Substitutions in a nanobody directed at a YhbY-family protein

The target was a putative RNA-binding protein of the YhbY family from Parascardovia denticolens.

Target sequence: MARPLTKTQLKTLKTMAMPLKPLLIIGKNNVTDAVVKQAFGLLAQKELIKIQVLADTSEVTVKEAAEDLAGQLGATVVSAMGNRAVLFKRSSRKDIEHIKLGA

Starting nanobody, numbered sequentially rather than by an antibody scheme: QVQLVESGGGLVQPRGSLRLSCAASGFTDSIVLESWYRQAPGKEREMVSTINVDTGYTNYSDSVKGRFTISRDNAKNTVYLHMNSLKPEDTAVYYCNAFGEDADPWGQGTQVTVSS

This is the structural model for those sequences.
């Protein structure tokens, strides 16, 4: 069972996420199973990703998309504001540099 | 390698019920999601329901929400689809899928036919 992130850990992740570019764009097809599988791969490799919802074409808000992706993948919504959101999930891969969050 | 075997399909009357089972075997440690899909003749395969194997979070397509329930027995490595209030438009081959790191296997499918 994954423990919830502390307020300090969330603040650290928000700071780390500031310079990130969106790696996942959600458009007119909203959150499909293909988008979910793509998000899984990105989280497994990077642990912390930013997503963007194209407001003119998508029927979902960024918060709805982020919460759906996080629920399906067991990830945490670090932030969801405007048309961008940040997701975090600790990766089980041993061949990546894991994000350090402290105690 | 993960292998999936579906069972439980059959012929049922409208408003009837069925329970589908999908037993997983092999190396299942990397599996994150288990899902049911279905494919009617001449149509594309569509997602029906998904469950996260660790948290139990479930998702349903709008067409089955309120009528179908996905569940998982962790001890048996088996996912179920409880189908209630069945309609003729639920007639399809139902497929089990498991997804995770280095894995995206499919089962062979089980036919569900709801007589009109």
């Amino acid at each position: 069972m994954a423990r919830p992130l502390t307020k300090t850990q969330l603040k650290t992740l928000k700071t780390m996420a500031m310079p990130l570019k969106p790696l996942l764009i959600i458009g007119k097809n909203n959150v499909t199973d293909a988008v979910v599988k793509q998000a899984f791969g990105l989280l497994a490799q990077k642990e912390l990703i930013k997503i963007q919802v194209l407001a003119d074409t998508s029927e979902v808000t960024v918060k709805e998309a982020a919460e759906d992706l996080a629920g399906q993948l067991g990830a945490t919504v670090v932030s969801a504001m405007g048309n961008r959101a940040v997701l975090f999930k600790r990766s089980s891969r041993k061949d990546i540099e894991h994000i350090k969050l402290g105690a | 390698q993960v292998q999936l075997v579906e069972s439980g399909g059959g012929l049922v009357q409208p408003r009837g019920s069925l329970r589908l089972s999908c037993a997983a075997s092999g190396f299942t440690d990397s599996i994150v999601l288990e899902s049911w899909y279905r494919q009617a003749p001449g149509k594309e395969r569509e997602m029906v329901s998904t469950i996260n194997v660790d948290t139990g979070y479930t998702n349903y397509s709008d067409s089955v929400k309120g009528r179908f329930t996905i569940s998982r027995d962790n001890a048996k490595n088996t996912v179920y689809l409880h189908m209630n209030s069945l309609k003729p438009e639920d007639t399809a081959v139902y497929y089990c899928n498991a997804f995770g790191e280095d894995a995206d296997p499919w089962g062979q499918g089980t036919q569900v036919t709801v007589s009109s």

All structures and binding outcomes described here were computed, not measured.

The first variant carried Y57S in the nanobody's CDR2 and was expected to reduce affinity greatly. The tyrosine had rested against G71 and Q72 on a target helix, and with serine no reliable complex emerged. Glycine leaves a flat patch on a helix, which a broad ring probably covers much better than a short polar side chain.

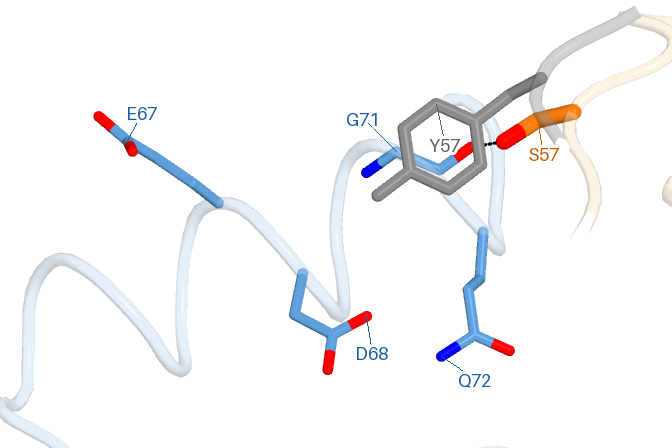
Y57S near target E67, D68, G71 and Q72, with the old side chain in gray, the new one in orange and target residues in blue. Dashes in these pictures mark polar contacts in a single prediction; the text counts only contacts that most of the models share.

F99Y, in CDR3, brought a large predicted loss. The phenylalanine had lain against target K37 and F40, whereas the tyrosine variant could not be placed with confidence. The two residues differ only by a hydroxyl, suggesting that this site either lacks room for it or offers it no hydrogen-bonding partner.

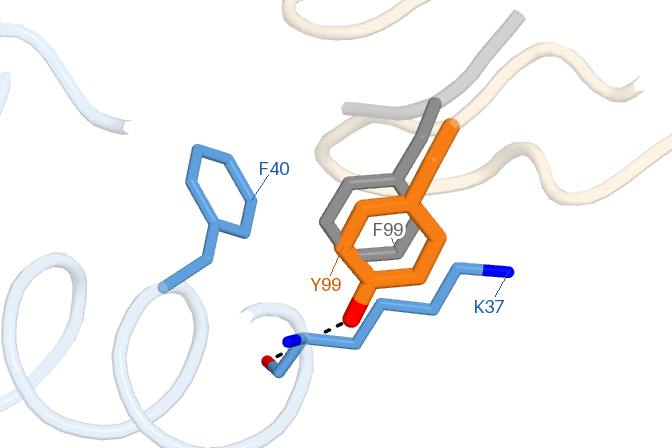
F99Y beside target K37 and F40.

The CDR2 substitution V53I left predicted affinity essentially unchanged. Neither valine nor the slightly larger isoleucine made lasting contact with the target, so the extra carbon apparently had nothing to engage. The starting sequence remained the working design.

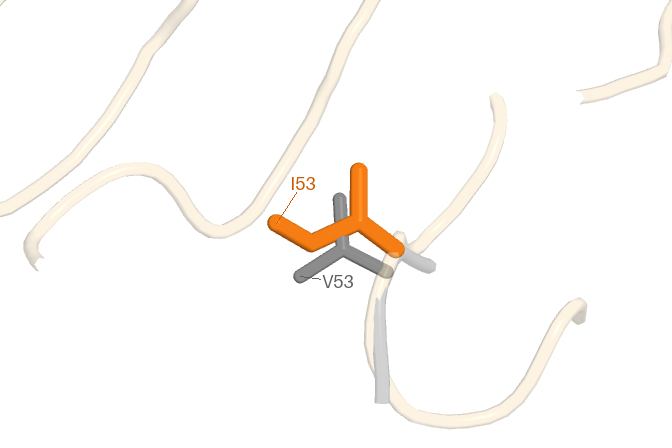
V53I, with no target residue near enough to be drawn.

N59L, also in CDR2, was expected to hurt binding badly. The asparagine had only grazed target D68 and Q72, yet leucine left the binding arrangement uncertain. A hydrocarbon may be a poor neighbour for those polar groups, though such light contacts do not explain the size of the loss.

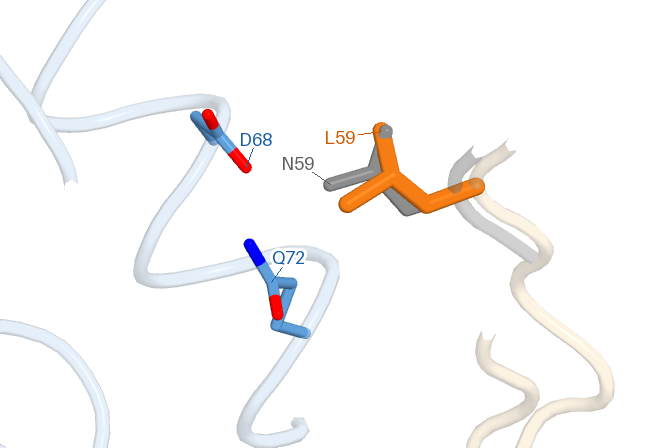
N59L with target D68 and Q72.

With G100F in CDR3, the predicted loss was severe. Glycine had just brushed target F40, and the phenylalanine variant yielded no dependable complex. Glycine fits tight spaces and permits unusual backbone angles, so a bulky replacement may have distorted the loop.

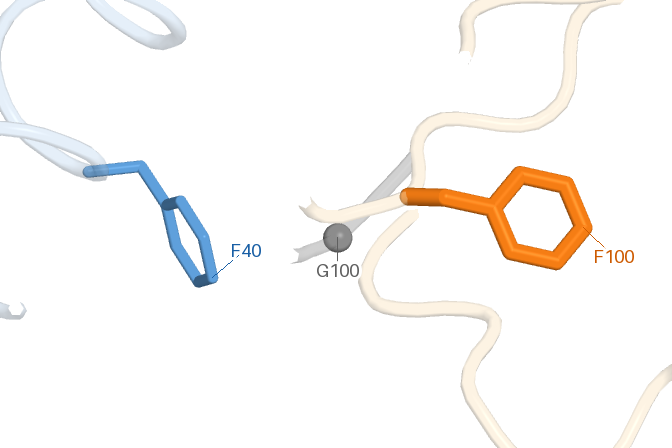
G100F next to target F40.

Y57V, in CDR2, was expected to reduce affinity sharply. Without the tyrosine ring over target G71 and Q72, the nanobody had no well-defined placement. Valine is nonpolar but short and branched, which suggests that hydrophobicity could not substitute for the ring's reach and flat face.

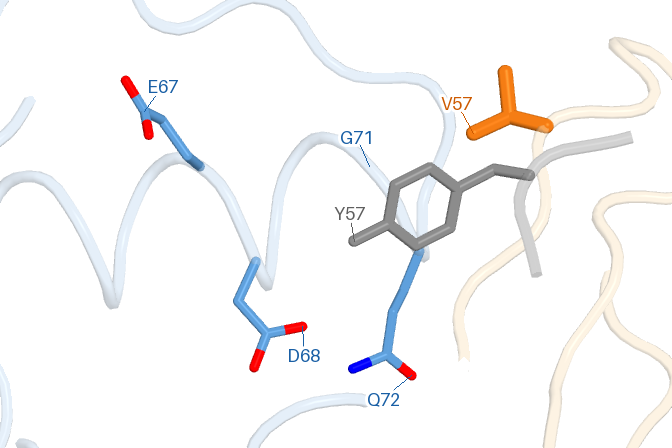
Y57V near target E67, D68, G71 and Q72.

At the base of CDR3, N97R gave a large predicted loss. Asparagine had made marginal contact with target K37, and no convincing complex was found with arginine. A long, positively charged side chain beside that lysine plausibly caused repulsion or crowding.

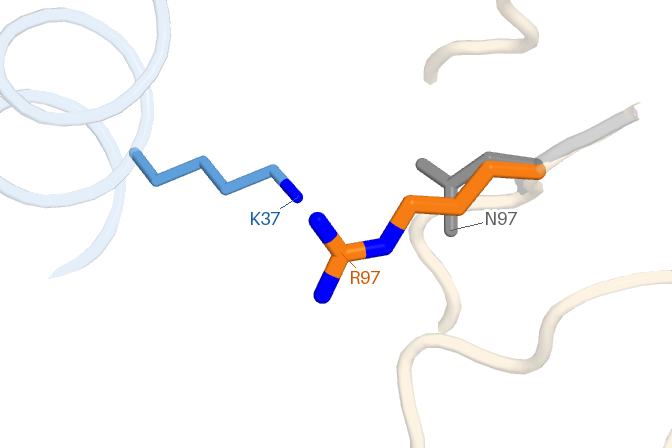
N97R near target K37, with the variant overlaid on the earlier design's pose.

Y57N, in CDR2, was expected to hurt binding severely. Exchanging the ring that covered target G71 and Q72 for a small amide left the complex poorly defined. Like serine, asparagine can form hydrogen bonds, but it presumably offered too little surface. The working design was still the starting sequence.

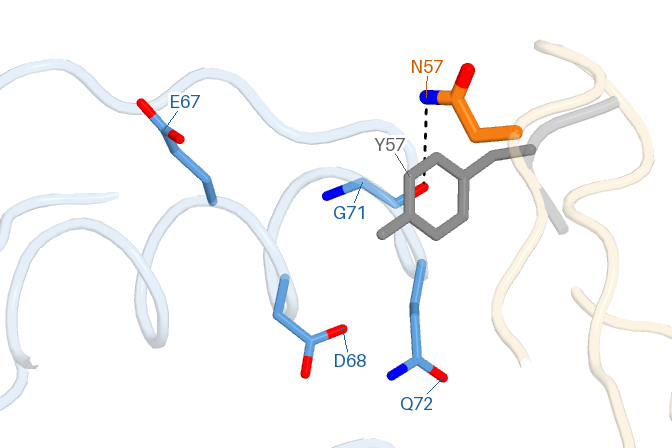
Y57N alongside target E67, D68, G71 and Q72.

The CDR3 substitution D104E was expected to enhance affinity. Aspartate had formed a salt bridge with target K37; glutamate kept that bridge and also settled against the lysine. In the nanobody's framework, Y37 gained a hydrogen bond to the same lysine. The extra methylene probably allowed a closer fit while preserving the charge pair, and this variant became the working design.

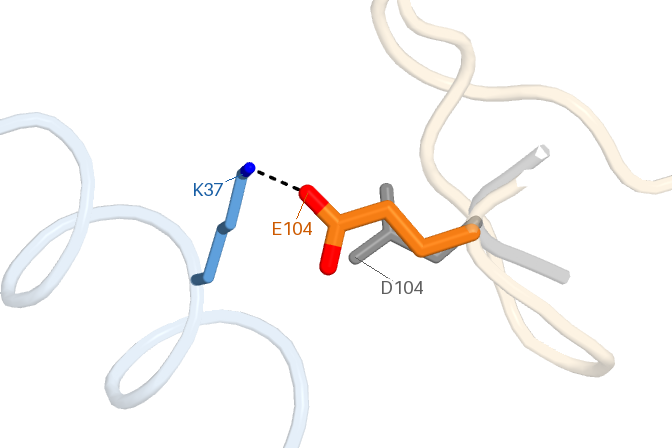
D104E beside target K37.

F99L, in CDR3, produced a predicted gain. Leucine lay against target K37 and F40, as phenylalanine had, and the new contacts appeared elsewhere: binder V32 reached target L73 and K89, while binder T50 formed a hydrogen bond with target Q72. A smaller side chain that was still nonpolar may have let the two surfaces seat more closely. F99L joined D104E in the working design.

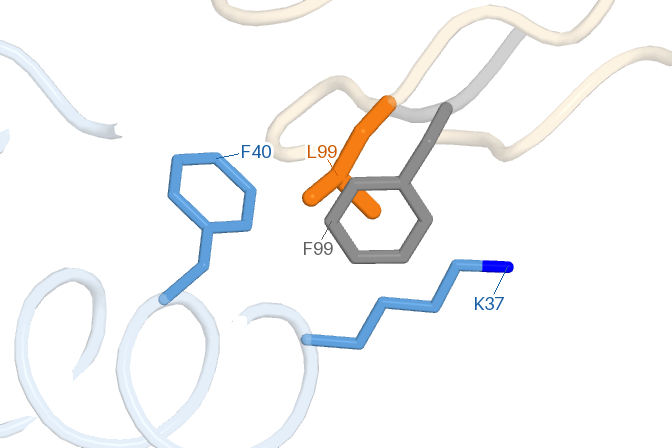
F99L with target K37 and F40.

In CDR1, L33S was expected to reduce affinity greatly. The binder's leucine had pressed against target Q72, and the serine variant could not be positioned reliably. Shortening the side chain probably removed nonpolar support for a glutamine that CDR2 also engaged.

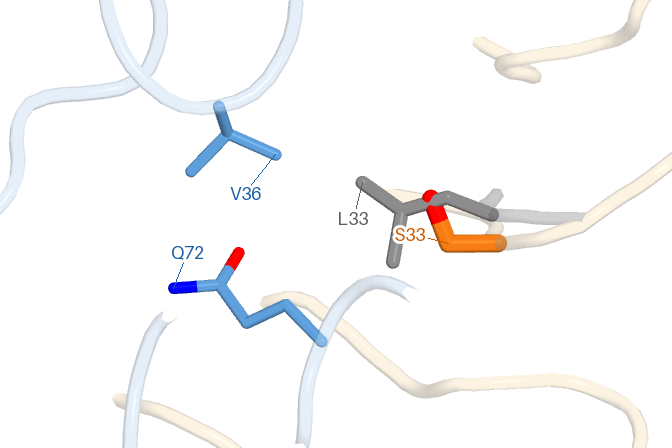
L33S near target V36 and Q72.

Y57S, retried in CDR2 of the updated working design, gave a large predicted loss. Here the tyrosine had covered target G71 and Q72 and also hydrogen-bonded to target D68, whereas serine scarcely reached G71. Target Q72 also lost its contact with binder L33 and its hydrogen bond with binder T50. The tyrosine thus appeared to steady neighbouring interactions as well as making its own.

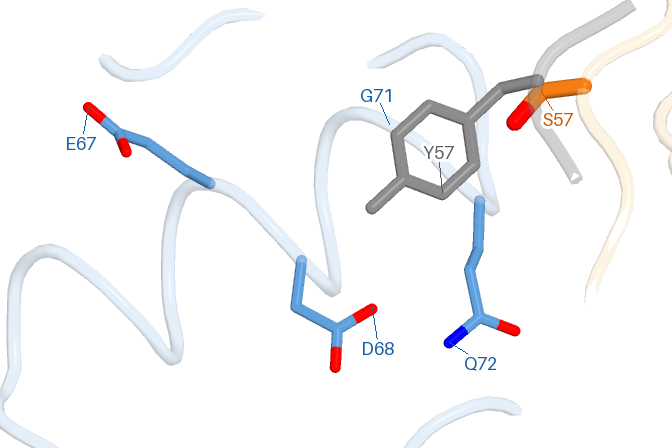
Y57S in the updated working design, with target E67, D68, G71 and Q72.

N52S, in CDR2, was predicted to be roughly neutral. Serine kept the asparagine's hydrogen bond to the backbone of target Q72, nestled against that residue and added a bond to the backbone of target G71. Binder D54 gained a salt bridge with target K89, and binder T55 a hydrogen bond to the G71 backbone. However, binder V32 parted from target L73 and K89, and binder T50 lost its bond to Q72. These changes seemed to cancel, and the substitution was not kept.

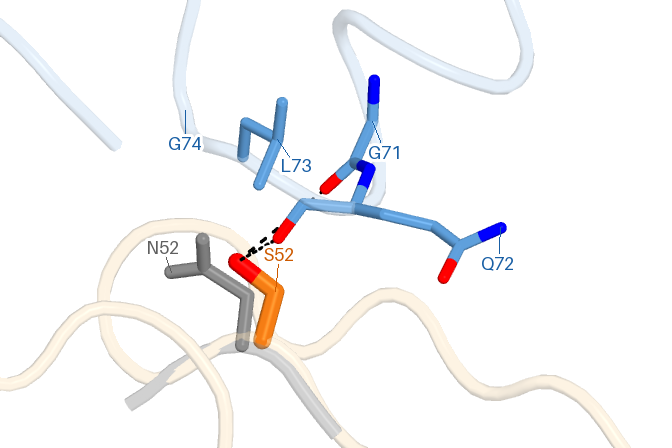
N52S beside target G71, Q72, L73 and G74.

L99Y, in CDR3, was expected to hurt binding badly. Leucine had fitted against target K37 and F40, but tyrosine again gave no trustworthy complex. The predicted order of leucine, then phenylalanine, then tyrosine suggested a preference for a nonpolar residue of moderate size.

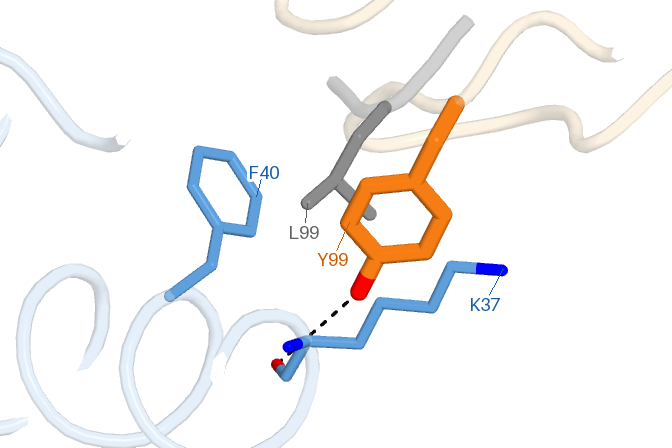
L99Y near target K37 and F40.

The CDR3 substitution E104Q led to a predicted loss. Glutamate had lain against target K37 and formed a salt bridge with it, while glutamine made only glancing contact. Binder Y37 lost its hydrogen bond to that lysine, and binder E101 no longer rested on target R93 or bonded to its backbone. Since glutamine has nearly the shape of glutamate, the earlier benefit of length probably depended on the negative charge.

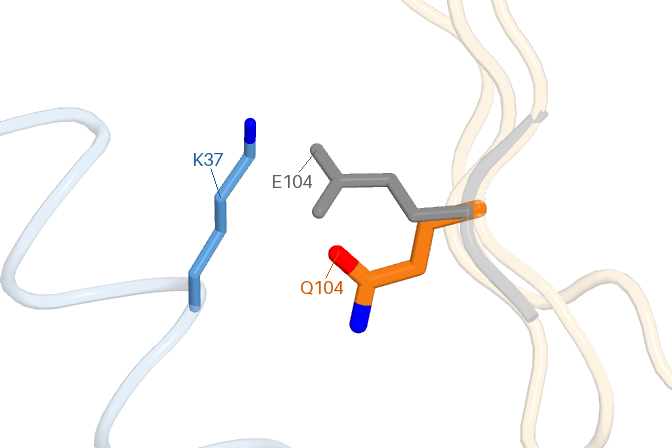
E104Q with target K37.

For L33D in CDR1, a steep loss of affinity was predicted. Once aspartate replaced the leucine that had supported target Q72, no clear binding arrangement was found. Burying a charge is costly, but neutral serine had also fared badly, so the missing nonpolar bulk was the likelier common cause.

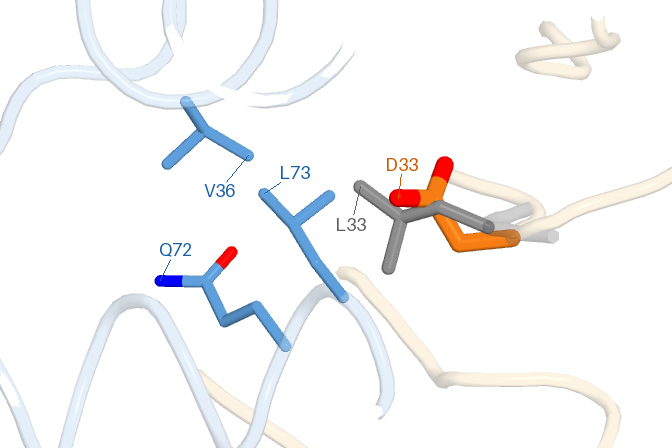
L33D near target V36, Q72 and L73, with the variant overlaid on the earlier design's pose.

G100H, in CDR3, was expected to reduce affinity. Histidine only skimmed target F40, as glycine had, and the hydrogen bond between binder T50 and target Q72 disappeared. As with phenylalanine, added bulk may have disturbed the loop, though the predicted cost was smaller. The working design kept its glycine.

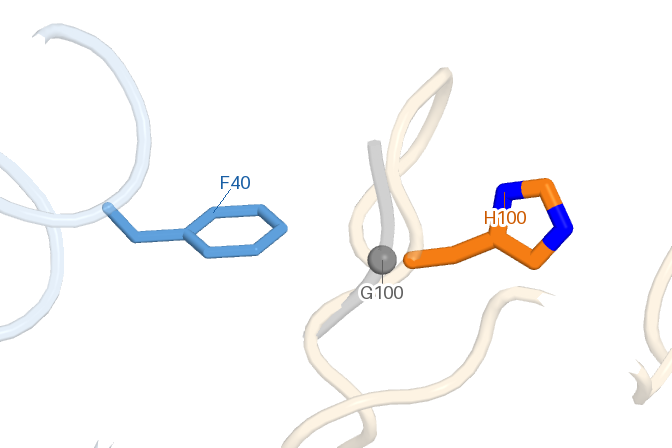
G100H next to target F40.

E101F, in CDR3, was expected to enhance affinity. Glutamate had contacted target F40, S92 and R93, with hydrogen bonds to the S92 side chain and the backbones of S92 and R93. Phenylalanine gave up those bonds but stayed against the same residues and spread onto target A44, K89 and S91. Even a patch with charged residues presents hydrocarbon surface, and covering it was probably worth more than hydrogen bonds that water could replace. The substitution was kept.

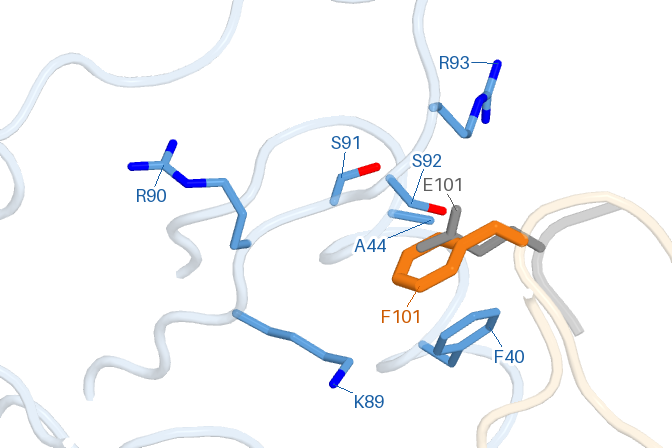
E101F among target F40, A44, K89, R90, S91, S92 and R93.

The best design overall combined F99L, E101F and D104E, all in CDR3, with a confidently modelled interface and a large predicted gain over the start.

Final sequence: QVQLVESGGGLVQPRGSLRLSCAASGFTDSIVLESWYRQAPGKEREMVSTINVDTGYTNYSDSVKGRFTISRDNAKNTVYLHMNSLKPEDTAVYYCNALGFDAEPWGQGTQVTVSS

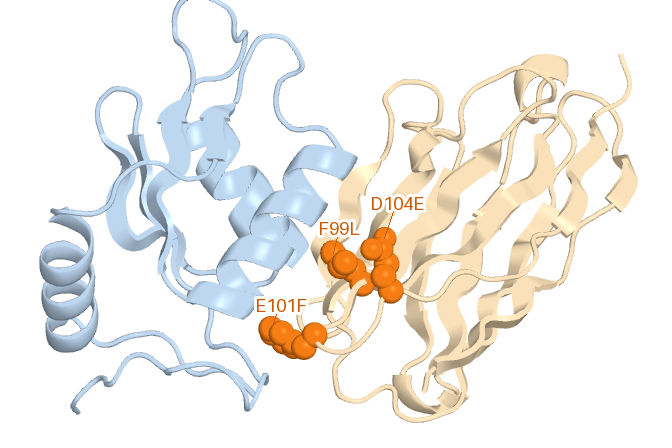
The whole final complex, with the target in pale blue, the binder in pale orange and the side chains changed by F99L, E101F and D104E as orange spheres.

The predictions favor a binder that engages both the target helix bearing K37 and F40 and the one bearing G71 and Q72. On the first, they favor a long acidic side chain at binder position 104 to pair with target K37, a medium-sized nonpolar one at 99, and an aromatic ring at 101 reaching from target F40 and A44 to the loop at K89 to R93. On the second, they favor tyrosine at binder position 57 and leucine at 33, with either asparagine or serine at 52 bonding to the target backbone. In the final model, binder Y37 and N97 also hydrogen-bonded to target K37, binder N59 lay against target Q72, and binder V32 spanned target F40, L73 and K89.

Within the binder, the predictions argue against small residues at 57, small polar or acidic ones at 33, tyrosine at 99 and loss of charge at 104. They also disfavor bulky rings at 100, arginine at 97 and leucine at 59, even though those positions began with only faint contact with the target.